Client: The target is a bacterial DUF192 domain-containing protein: MPMLSPVLLFLAINQTQPPTTQEPRFIAERNFQLKDITTTKISFKEKHQMTAWVMDTNMKRAEGMMFVKDNDFTEKQAMIFVFRYPQILSFWMRNTHVDLDIAYVDGAGRIVKTYTMKAFDETTDYSSKLNAMFAIEVKAGLFKKLGIEAGDFVQIPSSVKAKE

The starting nanobody, numbered sequentially along its chain, is: QVQLVETGGGLVQPGGSLRLSCAASGFSISVFDMGWARQVPGKGLEWVSYIRDDGRTNYQDSVKGRFTISRDNAKSTVYLQMNSLKPEDTAVYYCATRGAAGFPRNGFVSWGQGTQVTVSS

Consultant: All structures and outcomes here come from comparing computed models, not from measurement.

Client: Does p.Asp33Ile + p.Gly102Leu + p.Ser110Asn retain less affinity than the starting design?

Consultant: No, it is predicted to hold more, and becomes the running best. In CDR1, Ile33 trades a salt bridge with target Arg94 for packing against Arg94 and Trp92. In CDR3, Leu102 and Asn110 turn glancing contacts into packing against target Phe83 and Met59, respectively. Burying more surface may help, but no single substitution can take the credit.

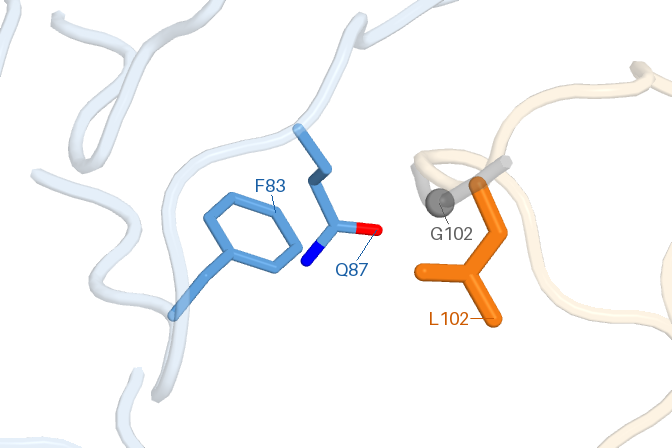
Binder p.Gly102Leu near target Phe83 and Gln87, with the old residue gray, the new orange and the target blue. Each close-up shows one of several predicted models, with close polar atoms joined by dashes; the text goes by what most predictions agree on, which may be fewer bonds.

Client: Would p.Ile33Val + p.Asp53Glu + p.Leu102Ile help or hurt?

Consultant: Hurt, badly, in the prediction. The pose shifts. CDR2's Glu53 keeps aspartate's links to target Arg94 and Asn95, but the shorter Val33 loses target Trp92, and Ile102 loses its packing against target Phe83. Shape seems to matter even among similar side chains.

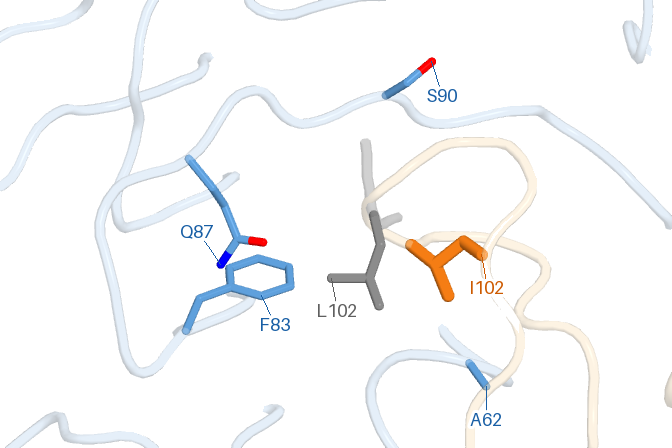
Binder p.Leu102Ile with target Phe83, Gln87 and Ser90.

Client: Claim: p.Phe27Tyr + p.Ile33Asn + p.Asp53Trp binds better than the running best. Agree or disagree?

Consultant: Disagree; predicted binding is far worse, with no reliable placement. The candidate alters CDR1's Phe27, which lay against target Met59, and removes both the hydrocarbon and the negative charge beside target Arg94.

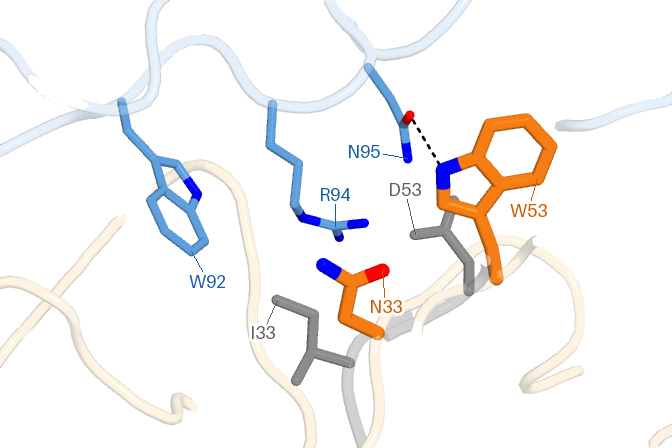
Binder p.Asp53Trp and p.Ile33Asn with target Trp92, Arg94 and Asn95.

Client: Is p.Val31Ile + p.Ile33Asp + p.Ala100Asn a poorer binder?

Consultant: No, it is predicted to be about equivalent, and is not kept. Ile31 additionally reaches target Glu29 and Glu63, while Asn100 forms backbone hydrogen bonds with target Ala62 and Trp92. Asp33 regains the salt bridge but gives up packing, so gains and losses may cancel.

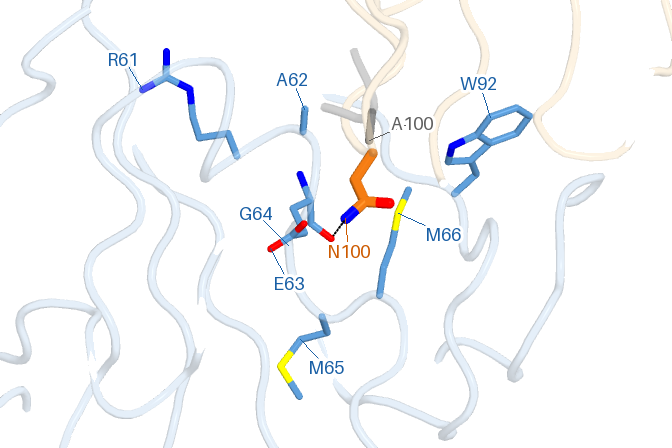
Binder p.Ala100Asn with target Ala62, Met66 and Trp92.

Client: Does p.Phe32Lys + p.Ala101Leu + p.Asn110Leu do anything to binding at all?

Consultant: Yes, it greatly weakens predicted binding, leaving the pose uncertain. Binder Phe32 covered target Met59, Ala62 and Glu63, and Ala101 nestled against target Phe83 and Phe91. Burying a lysine or crowding those rings could be costly.

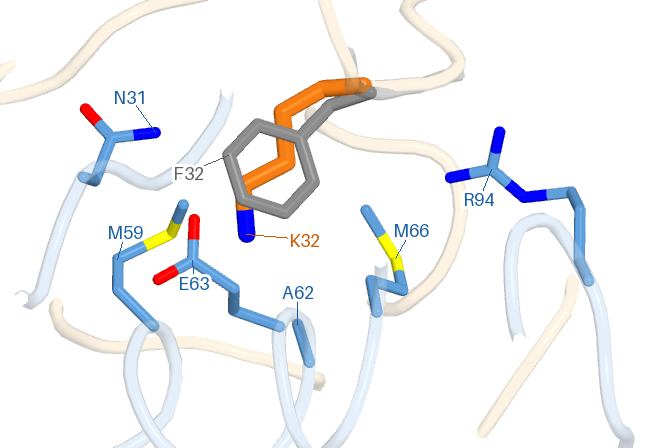
Binder p.Phe32Lys, laid onto the earlier pose, with target Met59, Ala62 and Glu63.

Client: How would you describe the impact of p.Thr97Arg?

Consultant: Strongly negative, most likely. Thr97, in CDR3, rested against target Met59; with arginine, no dependable complex emerges. A long, charged side chain probably fits poorly there.

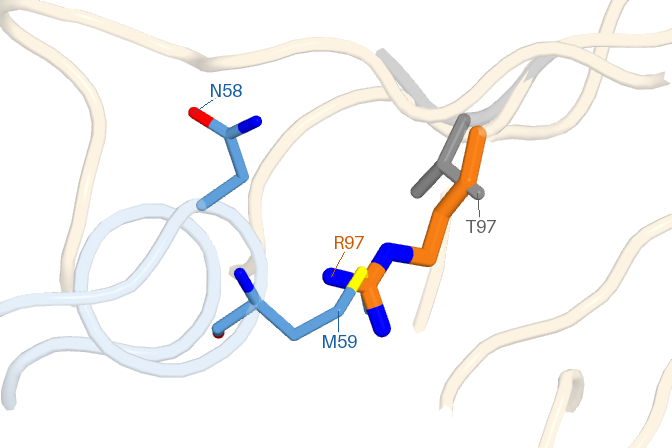
Binder p.Thr97Arg, laid onto the earlier pose, with target Asn58 and Met59.

Client: Does p.Ala100Asn alone retain less affinity than the running best?

Consultant: No, it is predicted to hold more, and is carried forward. Alanine simply rested against target Ala62. Asn100 pairs its backbone with target Ala62 and Trp92, contacts Met66, and adds hydrogen bonds to Trp92, Thr96 and the Arg94 backbone. An amide both donates and accepts hydrogen bonds, which plausibly suits this site. Its earlier companions may have masked the benefit.

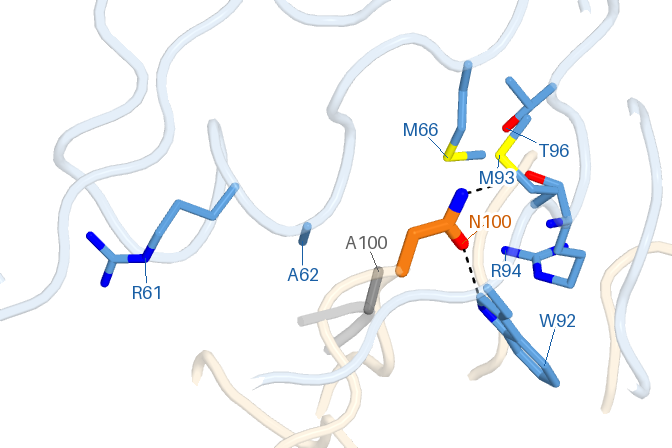
Binder p.Ala100Asn with target Ala62, Met66, Trp92, Arg94 and Thr96.

Client: Would p.Thr97Ser + p.Gly99Leu + p.Phe103Tyr help or hurt?

Consultant: Hurt considerably, by the prediction, and the placement is unreliable. Binder Gly99 only grazed target Ala62 and Trp92, but leucine may lack room or restrict the loop. Changing Thr97, or Phe103 against target Phe83, could also contribute.

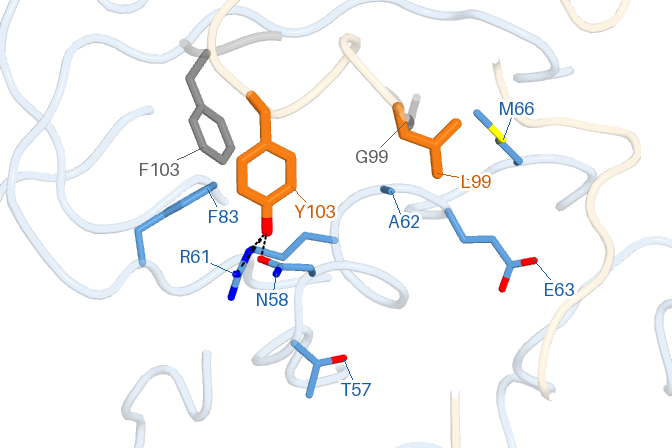
Binder p.Phe103Tyr and p.Gly99Leu with target Asn58, Ala62 and Phe83.

Client: Claim: p.Asn100Asp binds better. Agree or disagree?

Consultant: Disagree; it is expected to bind far worse. Asp100 loses asparagine's hydrogen bonds and merely brushes the target. Though similar in shape, its charged side chain cannot donate hydrogen bonds and is costly to bury, which probably explains the difference.

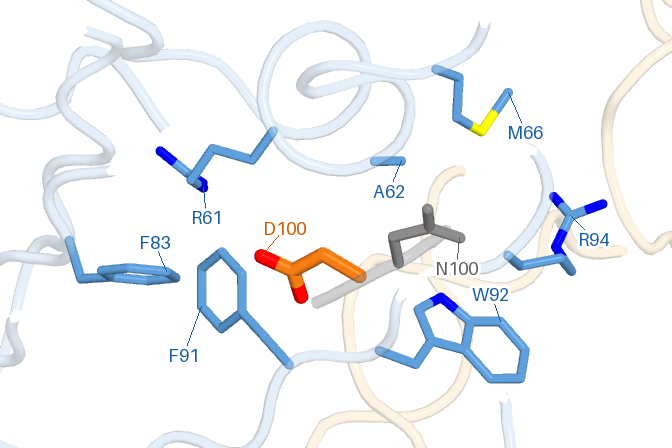
Binder p.Asn100Asp with target Ala62, Trp92 and Arg94.

Client: Is p.Phe103Leu a poorer binder?

Consultant: No, it is about equivalent in the prediction, so Phe103 stays. Leucine leaves target Phe83 for Ile88, Leu89 and Ser90, apparently exchanging one patch for another of similar value.

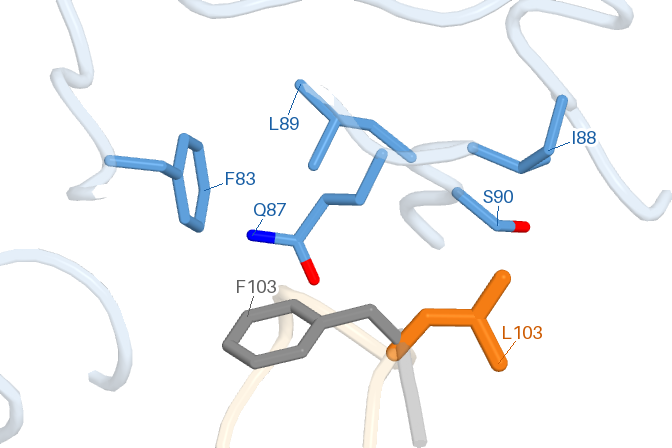
Binder p.Phe103Leu with target Phe83, Ile88, Leu89 and Ser90.

Client: Does p.Phe32Tyr + p.Thr97Tyr + p.Ala101Tyr do anything to binding?

Consultant: Yes, it sharply weakens predicted binding. All three tyrosines gain contacts: Tyr32 hydrogen-bonds to target Glu63, Tyr97 to the target Met59 backbone, and Tyr101 reaches target Arg61 and Phe83. However, binder Asn100 loses target Met66 and a hydrogen bond to Trp92, and binder Asp53 loses target Asn95. The added bulk may disturb more valuable contacts.

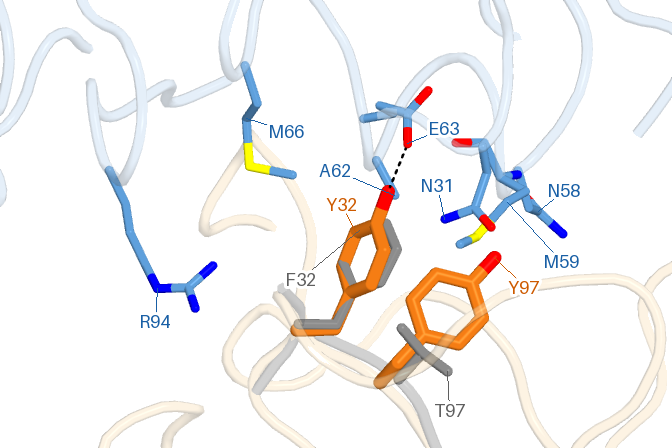
Binder p.Phe32Tyr and p.Thr97Tyr with target Met59, Ala62 and Glu63.

Client: What is the impact of p.Arg52Thr + p.Asp53Ser + p.Leu102Val?

Consultant: Very negative, most likely. The pose moves, and two CDR2 salt bridges disappear: binder Arg52 to target Glu122, and binder Asp53 to target Arg94. Small neutral side chains cannot replace those charge pairs. Val102 keeps its backbone bond to target Ser90 but loses Phe91.

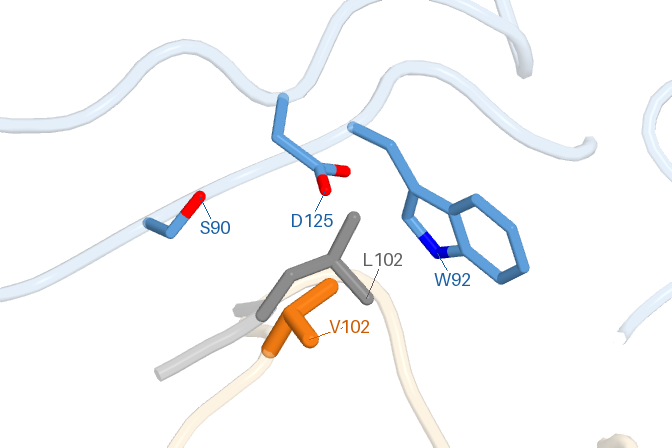
Binder p.Leu102Val with target Ser90 and Trp92, the old binder laid onto the new pose.

Client: Does p.Phe27Pro retain less affinity?

Consultant: Yes, much less, as predicted. Proline contacts target Asn31 instead of Met59. Methionine sits well against aromatic rings, so losing that pairing may matter, as may proline's constraint on the CDR1 backbone.

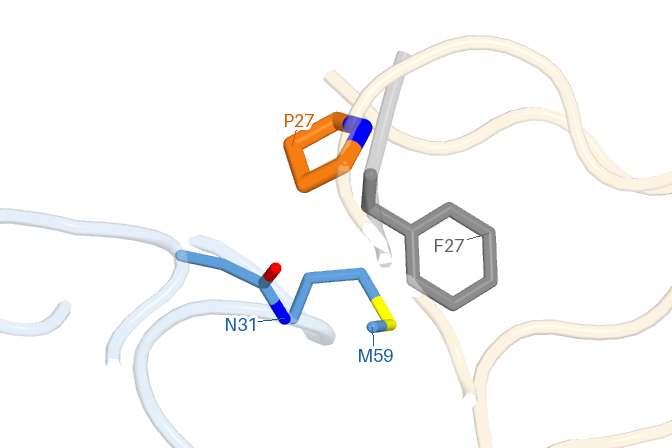
Binder p.Phe27Pro with target Asn31 and Met59.

Client: Would p.Arg52Leu + p.Asp53Gly + p.Gly99Leu help or hurt?

Consultant: Hurt severely, the prediction suggests, with no trustworthy pose. The charges facing target Glu122 and Arg94 are again removed, and binder Gly99 is again enlarged. Their effects cannot be separated.

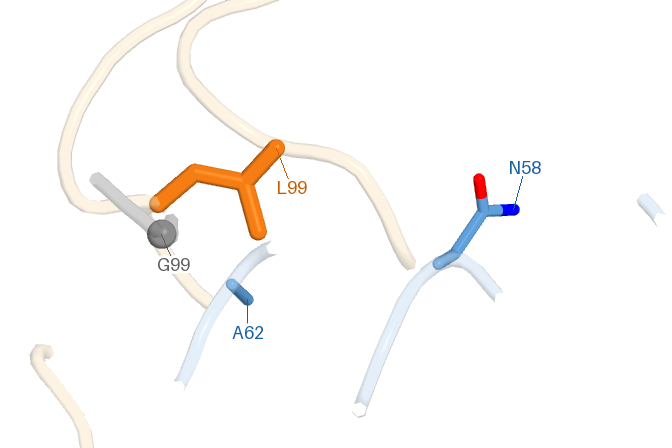
Binder p.Gly99Leu with target Asn58 and Ala62.

Client: Claim: p.Val109Gln binds better. Agree or disagree?

Consultant: Disagree; modelled binding is far worse. Val109, in CDR3, sat against target Asn58, whereas glutamine only skims Asn58 and Ala62. A compact nonpolar residue may fit better, though this small contact change hardly explains so large a drop.

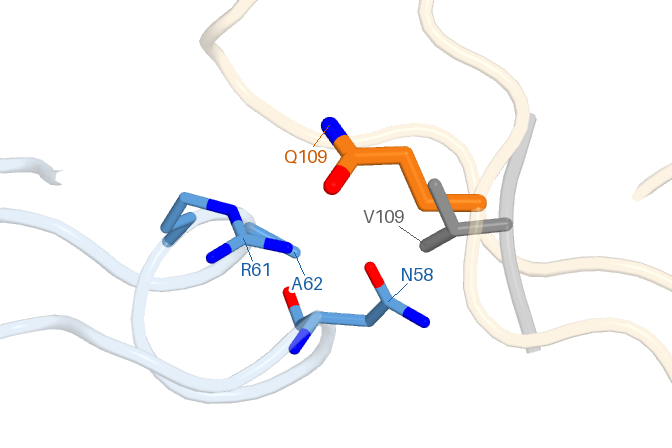
Binder p.Val109Gln with target Asn58, Arg61 and Ala62.

Client: Is p.Ile33Met a poorer binder?

Consultant: Yes, it is predicted to be poorer. Methionine keeps target Trp92 but loses Arg94, and new contacts elsewhere do not compensate. Branched isoleucine seems better shaped to touch both.

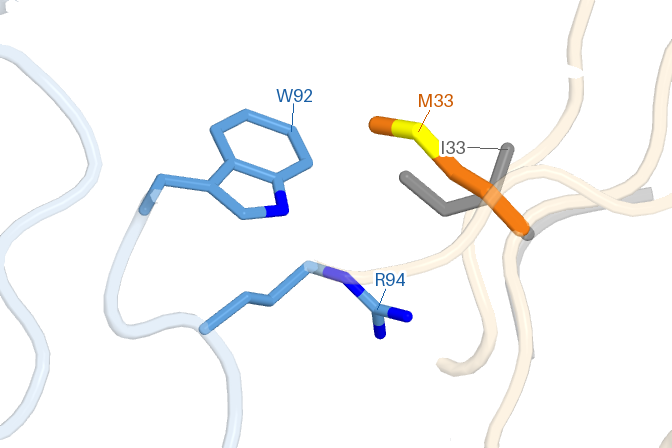
Binder p.Ile33Met with target Trp92 and Arg94.

Client: Does p.Phe27Tyr + p.Asp53Asn + p.Val109Ile do anything to binding?

Consultant: Yes, predicted binding weakens greatly, and no convincing placement remains. Asn53 lacks the charge that paired with target Arg94, a plausible cause, but the larger residues replacing those against target Met59 and Asn58 are suspects too.

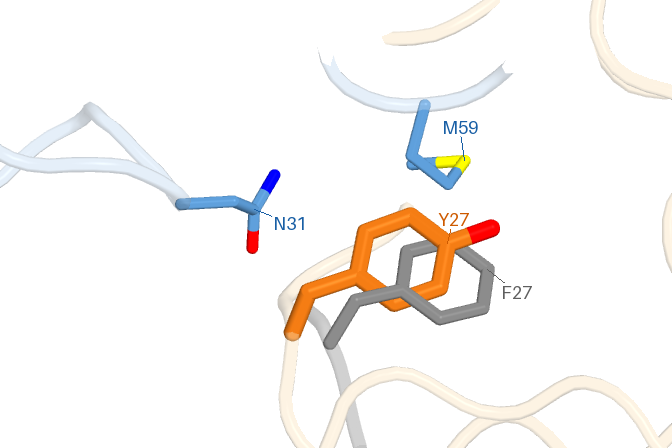
Binder p.Phe27Tyr with target Asn31 and Met59.

Client: How would you describe the impact of p.Phe32Met?

Consultant: Heavily negative, most likely. Met32 keeps target Met59 but loses Ala62 and Glu63, while binder Asn100 loses its hydrogen bonds to target Arg94 and Thr96. The broad ring may both cover the target helix and support the neighbouring bonds.

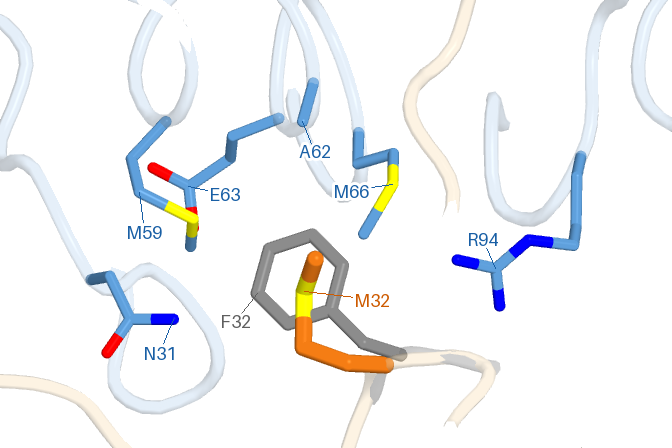
Binder p.Phe32Met with target Met59, Ala62 and Glu63.

Client: Which design is best overall?

Consultant: The one carrying p.Asp33Ile + p.Ala100Asn + p.Gly102Leu + p.Ser110Asn, predicted to bind far better than the start, with a confidently modelled interface: QVQLVETGGGLVQPGGSLRLSCAASGFSISVFIMGWARQVPGKGLEWVSYIRDDGRTNYQDSVKGRFTISRDNAKSTVYLQMNSLKPEDTAVYYCATRGNALFPRNGFVNWGQGTQVTVSS

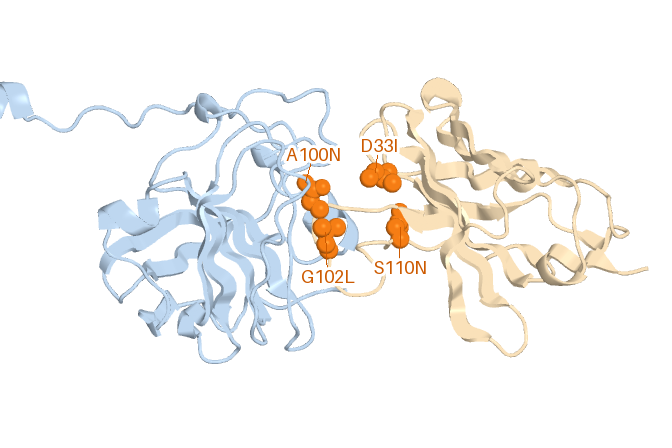
The whole final complex, target pale blue and binder pale orange, with changed side chains as orange spheres.

Client: What does this target want from a binder?

Consultant: The predictions favor phenylalanines at binder positions 27 and 32 against the target's Met59 helix, with compact Val109 beside target Asn58. Along the target loop from Ser90 to Thr96, they favor a neutral amide at binder position 100 and isoleucine at 33 spanning Trp92 and Arg94. Binder Leu102 and the Arg52 and Asp53 salt bridges look worth keeping, though they were only changed in combinations. Binder position 103 accepts phenylalanine or leucine.

They disfavor aspartate at binder position 100, arginine at 97 and, less certainly, extra bulk at 99 or 101. New contacts appear to be worth little when they disrupt the hydrogen bonds around binder Asn100.